# Editing a nanobody against a Pseudomonas DUF1652 domain-containing protein

Target sequence: MELCRNVESAFLPLRCACRIPDGRFMTIQILAEGSDNVELTVVGIDIGNLGDAQRINQLVSDICFDYELARDGDDTSPTGYSPNLLHR

Starting nanobody, numbered sequentially along the chain: QVQLVESGGGLVQAGGSLRLSCAASERTFSIGSMGWFRQAPGKEREFVAAISWNIDRTDYADSVKGRFTISRDNNKNTISLQMNSLKPEDTAVYYCAADRRVFPTTRPEEYDHWGQGTQVTVSS

Every structure and binding outcome here comes from prediction rather than measurement.

## CDR3 and the target helix

With the starting nanobody as the baseline, does the design with R100->K, P104->A, T105->Q and T106->I bind more or less avidly?

More avidly, by prediction, so it becomes the baseline. In CDR3, K100 gives up the arginine's salt bridge to target D62 and only grazes D66. Positions 104 to 106 previously had no stable contact; now I106 rests against target P78 and A104 brushes it, while Q105 stays free. The pose shifts, bringing binder I31 against target D62 and binder R101 against target F65. No single edit can take the credit.

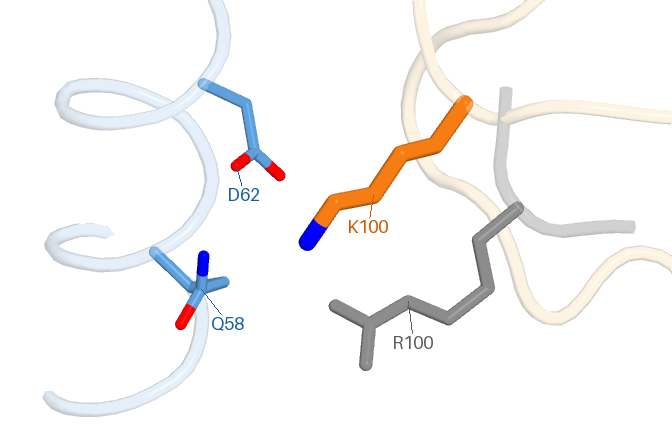
R100->K near target Q58 and D62, with the old side chain gray, the new one orange and target residues blue. Each close-up shows one of several predicted models, with close polar atoms joined by dashes; a bond that most other predictions lack is treated as absent in the text.

How does V102->L affect recognition of the target?

Predicted recognition improves, and the edit is kept. This CDR3 residue retains its packing and backbone hydrogen bond with target D66 and now also reaches V42. The longer leucine probably spans the space between the target's helix and strand better.

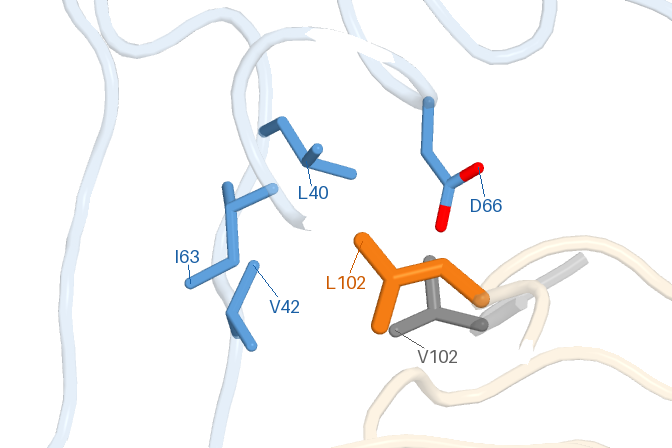
V102->L among target L40, V42, I63 and D66.

## Where the binding loops meet the target

Do I31->L, I55->Y, R57->A and F103->W together strengthen or weaken the complex?

They greatly weaken the predicted complex, so the baseline stands. There, I31 in CDR1 lies against target D62 and I63, F103 in CDR3 meets target A70, Y81 and L85, and I55 and R57 in CDR2 make glancing contacts. The edited design has no reliable pose to show which change matters.

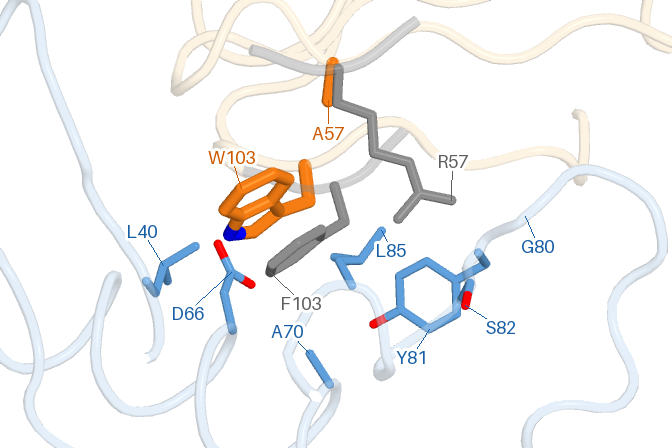
F103->W and R57->A overlaid on the baseline pose, near target A70, Y81 and L85.

What is the binding consequence of I31->A, N54->F, R57->Q and F103->M?

Predicted binding is sharply reduced, and the edits are dropped. Baseline N54, in CDR2, sits against target V42 and hydrogen-bonds to the V43 backbone. Phenylalanine cannot supply that side-chain bond, while A31 and M103 may offer the helix less surface. Without a trustworthy pose, these remain guesses.

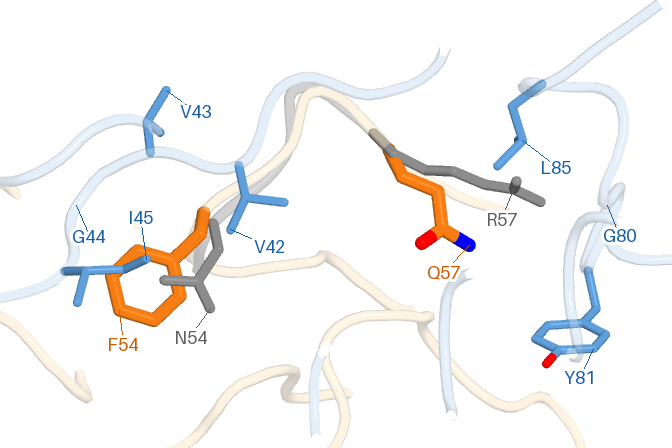
N54->F and R57->Q overlaid on the baseline pose, near target V42, V43 and L85.

Is the D99->V design predicted to bind more strongly?

Yes, it appears to, and it becomes the baseline. Neither residue at this CDR3 position makes steady contact with the target. Elsewhere, binder I55 settles onto target L40 and V42, binder K100 gains a salt bridge to D62, and binder R101 leaves F65. The benefit seems indirect, perhaps through the shape of the loop.

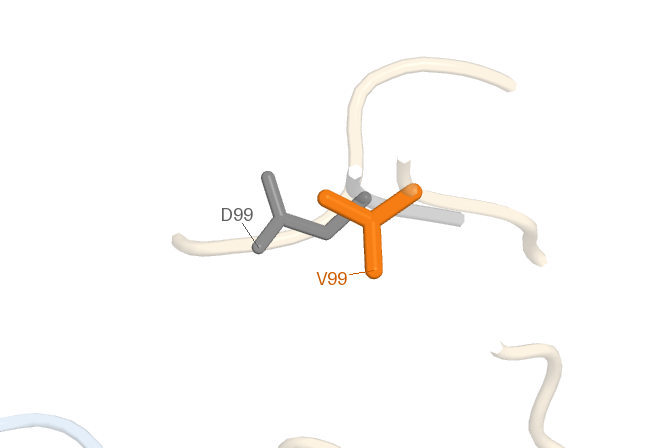
D99->V, with no target residue close enough to draw.

Does binding rise after I31->H, W53->V and R57->I?

No, predicted binding falls steeply, and the baseline is unchanged. Before the edits, binder I31 contacts target D62 and I63, W53 in CDR2 skims target V43 and G44, and R57 leans on target L85. Afterwards no dependable pose emerges. A polar ring may suit the I31 site poorly, but its effect cannot be separated from the others.

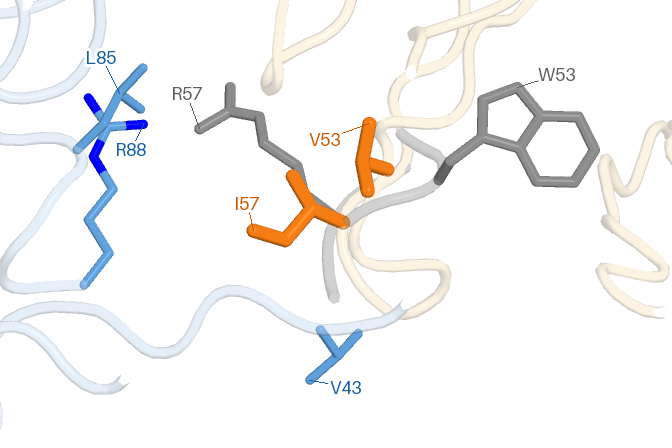
R57->I and W53->V overlaid on the baseline pose, near target V43, L85 and R88.

Does the design with S30->G, R57->N and F103->Y bind more or less avidly than the baseline?

More avidly in the model, and all three edits carry forward. G30 in CDR1 brushes target I45 and L59 as serine did, while N57 lets go of target L85. Y103 keeps target D66 and A70 but loses L40, Y81 and L86. Binder F29 gains contact with target R55, and binder R107 loses its hydrogen bond to the P78 backbone. These changes, mostly losses, do not readily explain the improvement.

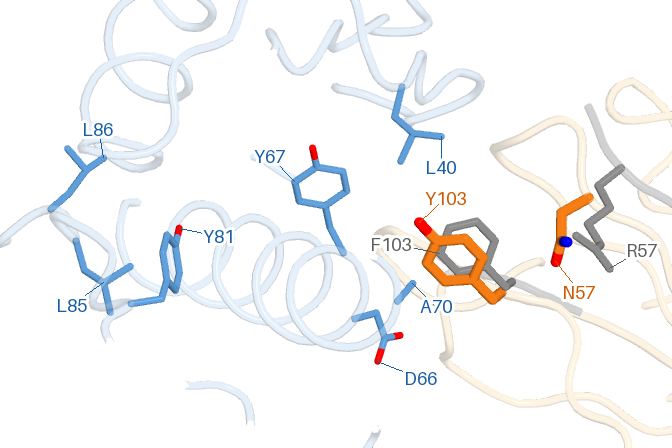
F103->Y and R57->N near target D66, A70, Y81 and L85.

## The helix face and neighbouring loops

What effect does I31->S have on recognition?

Predicted recognition suffers, so isoleucine stays. Where I31 packs against target D62 and I63, serine merely grazes them and L59, and binder L102 also loses target V42. This lone edit suggests that the site favors a substantial nonpolar side chain over a small polar one.

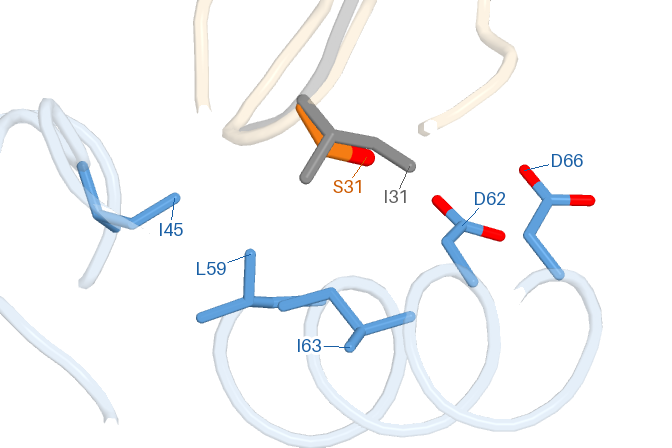
I31->S facing target L59, D62 and I63.

Do R27->H, N54->D and R101->G strengthen or weaken the complex?

They weaken the modelled complex severely and are set aside. In the baseline, R27 in CDR1 hydrogen-bonds to the backbone of target G44, N54 bonds to that of target V43, and R101 in CDR3 forms a salt bridge with target D66. The new design has no convincing pose. Removing positive charges and adding a negative one plausibly hurts near an acidic helix.

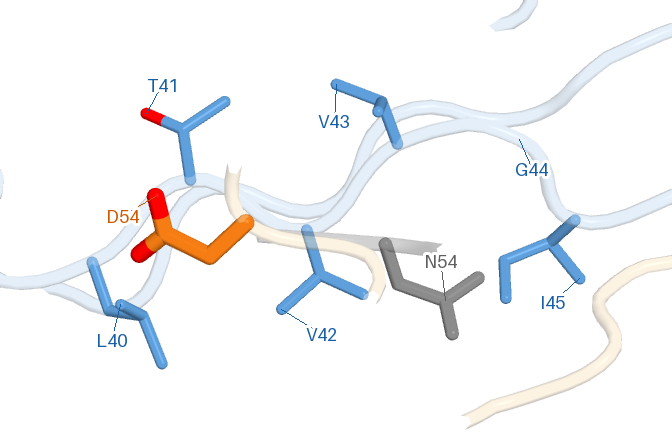
N54->D overlaid on the baseline pose, beside target V42, V43 and G44.

What does Y103->I mean for binding?

Predicted binding is reduced, and tyrosine is retained. Isoleucine still contacts target D66 and adds a backbone hydrogen bond to it, but trades A70 for Y81 and L85. The pose shifts, with binder R101 reaching target F65 and binder L102 reaching I63. An aromatic ring against A70 may be worth more than these additions.

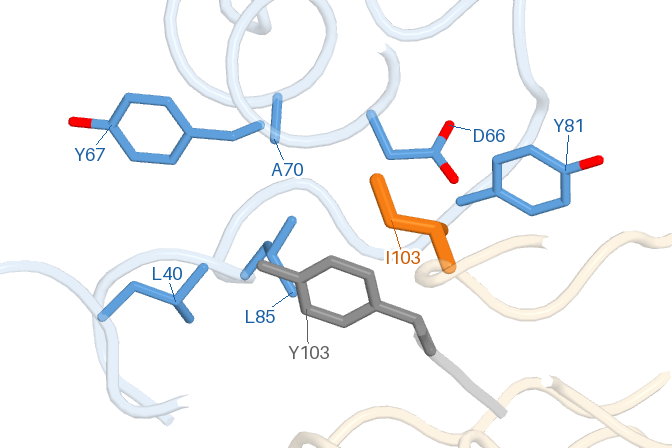
Y103->I near target D66, A70, Y81 and L85.

Is the design with F29->I, I31->Q, K100->G and Y103->W predicted to bind more strongly?

No, it appears to bind far more weakly, and the baseline holds. F29 in CDR1 covers target N49, L50, R55 and Q58, whereas I29 reaches only N49. Q31 keeps target D62 and hydrogen-bonds to D66 but loses I63, and G100 forfeits the salt bridge to target D62. W103 adds target L40 and Y67, yet the combined losses seem to dominate.

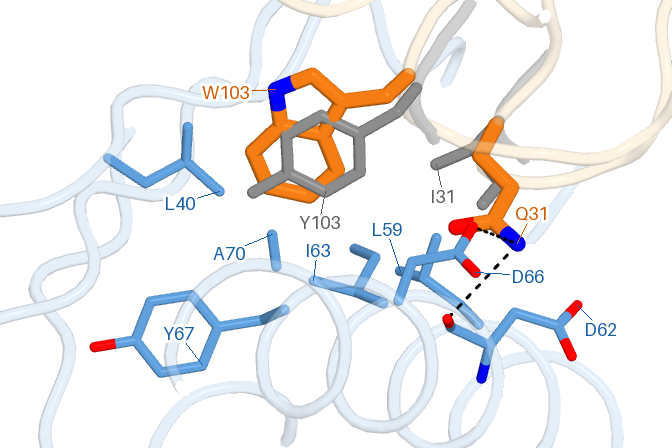
Y103->W and I31->Q near target D62, I63, D66, Y67 and A70.

Does binding rise after R101->N?

No, computed binding falls sharply, so arginine remains. R101 lies along target D66 and pairs with its charge, while the asparagine design finds no credible pose. Because this edit comes alone, it points to the importance of arginine's reach, its positive charge, or both.

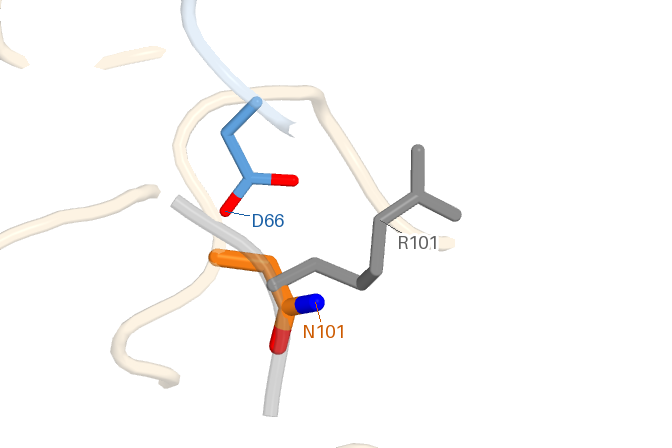
R101->N beside target D66.

## The strand edge and its surroundings

Does the N54->Y design bind more or less avidly than the baseline?

About equally avidly, by prediction, and the baseline keeps N54. Tyrosine preserves the backbone-to-backbone hydrogen bond with target V43 and replaces the side-chain bond with packing against G44 and I45. Binder F29 exchanges target R55 for I45, and binder L102 loses V42. The backbone pairing may be what matters most here, with new packing offsetting the losses.

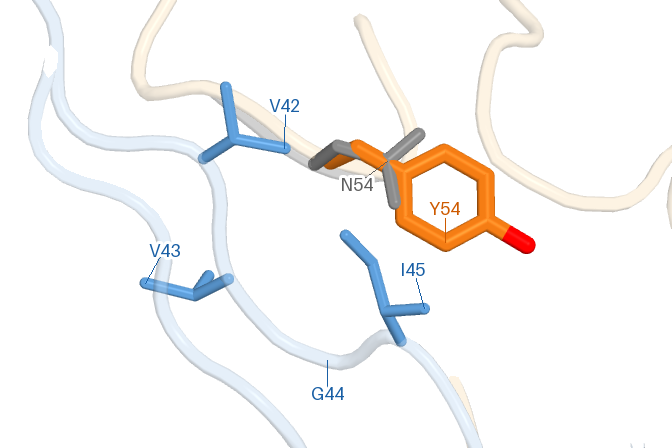
N54->Y along target V42, V43, G44 and I45.

How do I31->Y, K100->Y and L102->K affect recognition?

Predicted recognition suffers badly, and none is adopted. The edits replace the binder residues that pack against target I63, pair with D62 and reach V42, and no reliable pose results. Placing lysine's charge beside nonpolar V42 could be costly, as could crowding the helix with tyrosines.

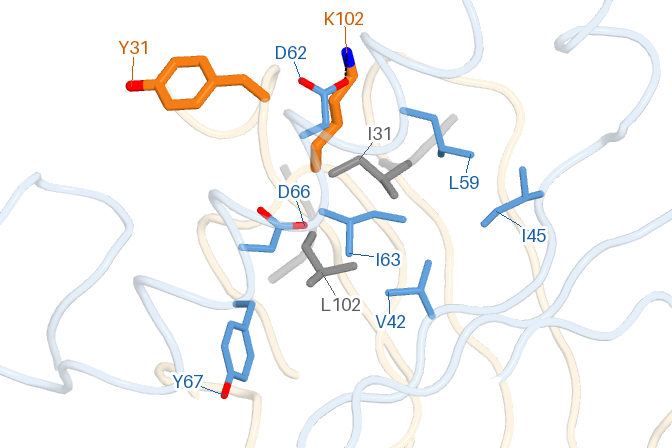
L102->K and I31->Y near target V42, D62, I63 and D66.

Do F29->K, N54->R, R101->A and L102->G strengthen or weaken the complex?

They are predicted to weaken it greatly, leaving the baseline in place. The binder loses the ring that covers target N49 and L50, the arginine that pairs with D66 and the leucine that reaches V42, while its residue beside V43 becomes charged. The pose is too uncertain to assign blame, though R101->N suggests that losing the arginine could suffice.

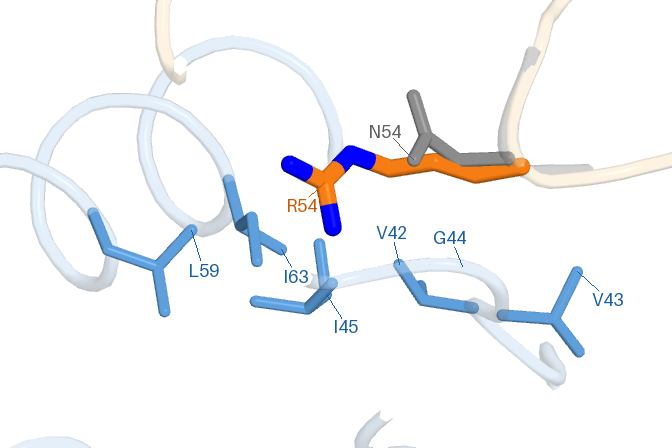
N54->R overlaid on the baseline pose, near target V42, V43, G44 and I45.

What is the binding consequence of I55->Y?

Expected binding is greatly reduced, so I55 stays. Like isoleucine, tyrosine at this CDR2 position contacts target L40 and V42, and it adds L85, but the pose shifts. The contacts alone do not explain so large a loss. Perhaps the ring fits against the strand only by displacing the binder.

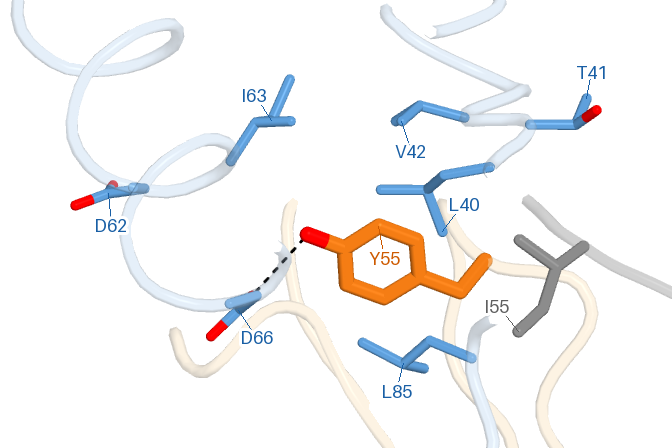
I55->Y near target L40, T41, V42 and L85.

Is the design with F29->L, I55->K, L102->V and Y103->D predicted to bind more strongly?

No, it appears much weaker and is discarded. With no dependable pose, the baseline contacts offer the only clues. K55 would bring charge to target L40 and V42, D103 would put an acid beside target D66, and L29 removes the ring near target L50. V102 also reverses an earlier gain.

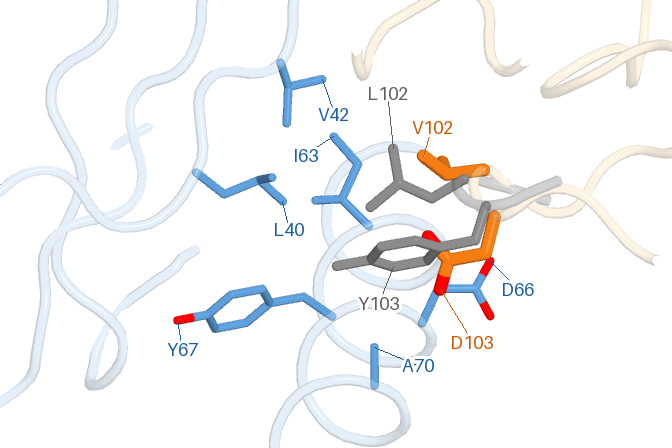
L102->V and Y103->D overlaid on the baseline pose, near target V42, D66 and A70.

Does binding rise after F29->Y, I55->D, R101->K and L102->V?

No, predicted binding falls far below the baseline, which is retained. No convincing pose forms. Aspartate probably suits target L40 and V42 poorly, lysine may not reproduce arginine's fit against D66, and valine may no longer reach V42. The effect of adding a hydroxyl to the ring near target N49 and L50 is unresolved.

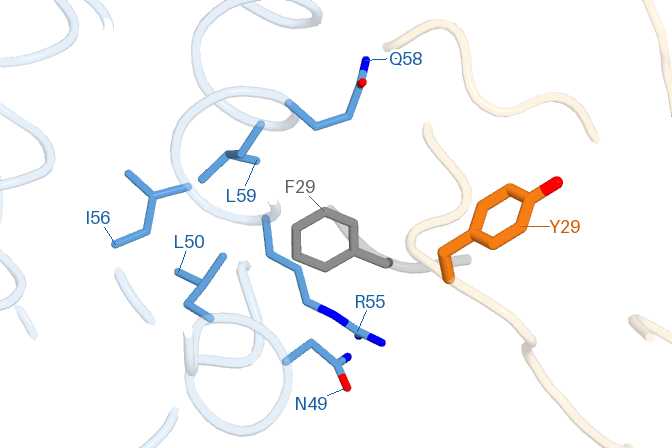
F29->Y overlaid on the baseline pose, near target N49, L50, R55 and Q58.

## The whole interface

The best design carries S30->G, R57->N, D99->V, R100->K, V102->L, F103->Y, P104->A, T105->Q and T106->I. It is predicted to bind far better than the starting nanobody, with a confidently modelled interface.

Its sequence: QVQLVESGGGLVQAGGSLRLSCAASERTFGIGSMGWFRQAPGKEREFVAAISWNIDNTDYADSVKGRFTISRDNNKNTISLQMNSLKPEDTAVYYCAAVKRLYAQIRPEEYDHWGQGTQVTVSS

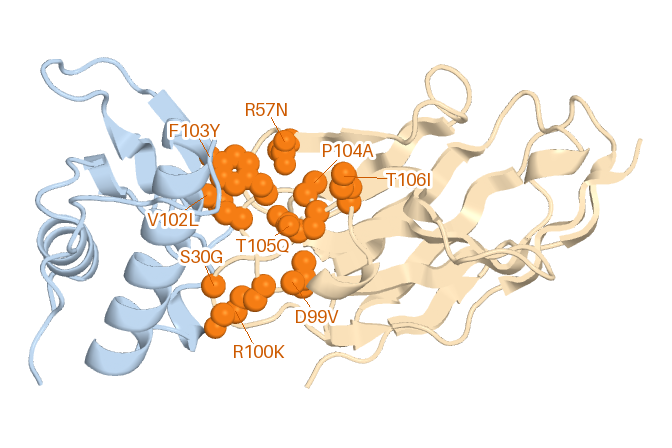
The final complex, with the target pale blue, the binder pale orange and side chains that differ from the start as orange spheres.

Along the target's helix, the predictions favor positive charge beside nonpolar packing. Binder R101 pairs with target D66 and binder K100 with D62, though only R101 is tested alone. Leucine is preferred to valine at binder position 102, where it reaches target V42, and isoleucine to serine at 31, against target D62 and I63. At 103, tyrosine against target D66 and A70 fares better than isoleucine.

Along the strand, they favor a compact nonpolar residue at binder position 55, against target L40 and V42, and backbone pairing between binder position 54 and target V43, which asparagine and tyrosine both provide. Binder F29 covers target N49, L50, R55 and Q58, and binder R27 bonds to the G44 backbone, although neither contribution is isolated. Away from direct contact, valine is preferred to aspartate at binder position 99.

The clearest things to avoid in the binder are a short neutral residue at 101, a bulky ring at 55 and a small polar residue at 31. Charges at 55 or 102 and an acid at 103 also look unfavorable, but only on the evidence of combined edits. Extra contacts do not guarantee better predicted binding.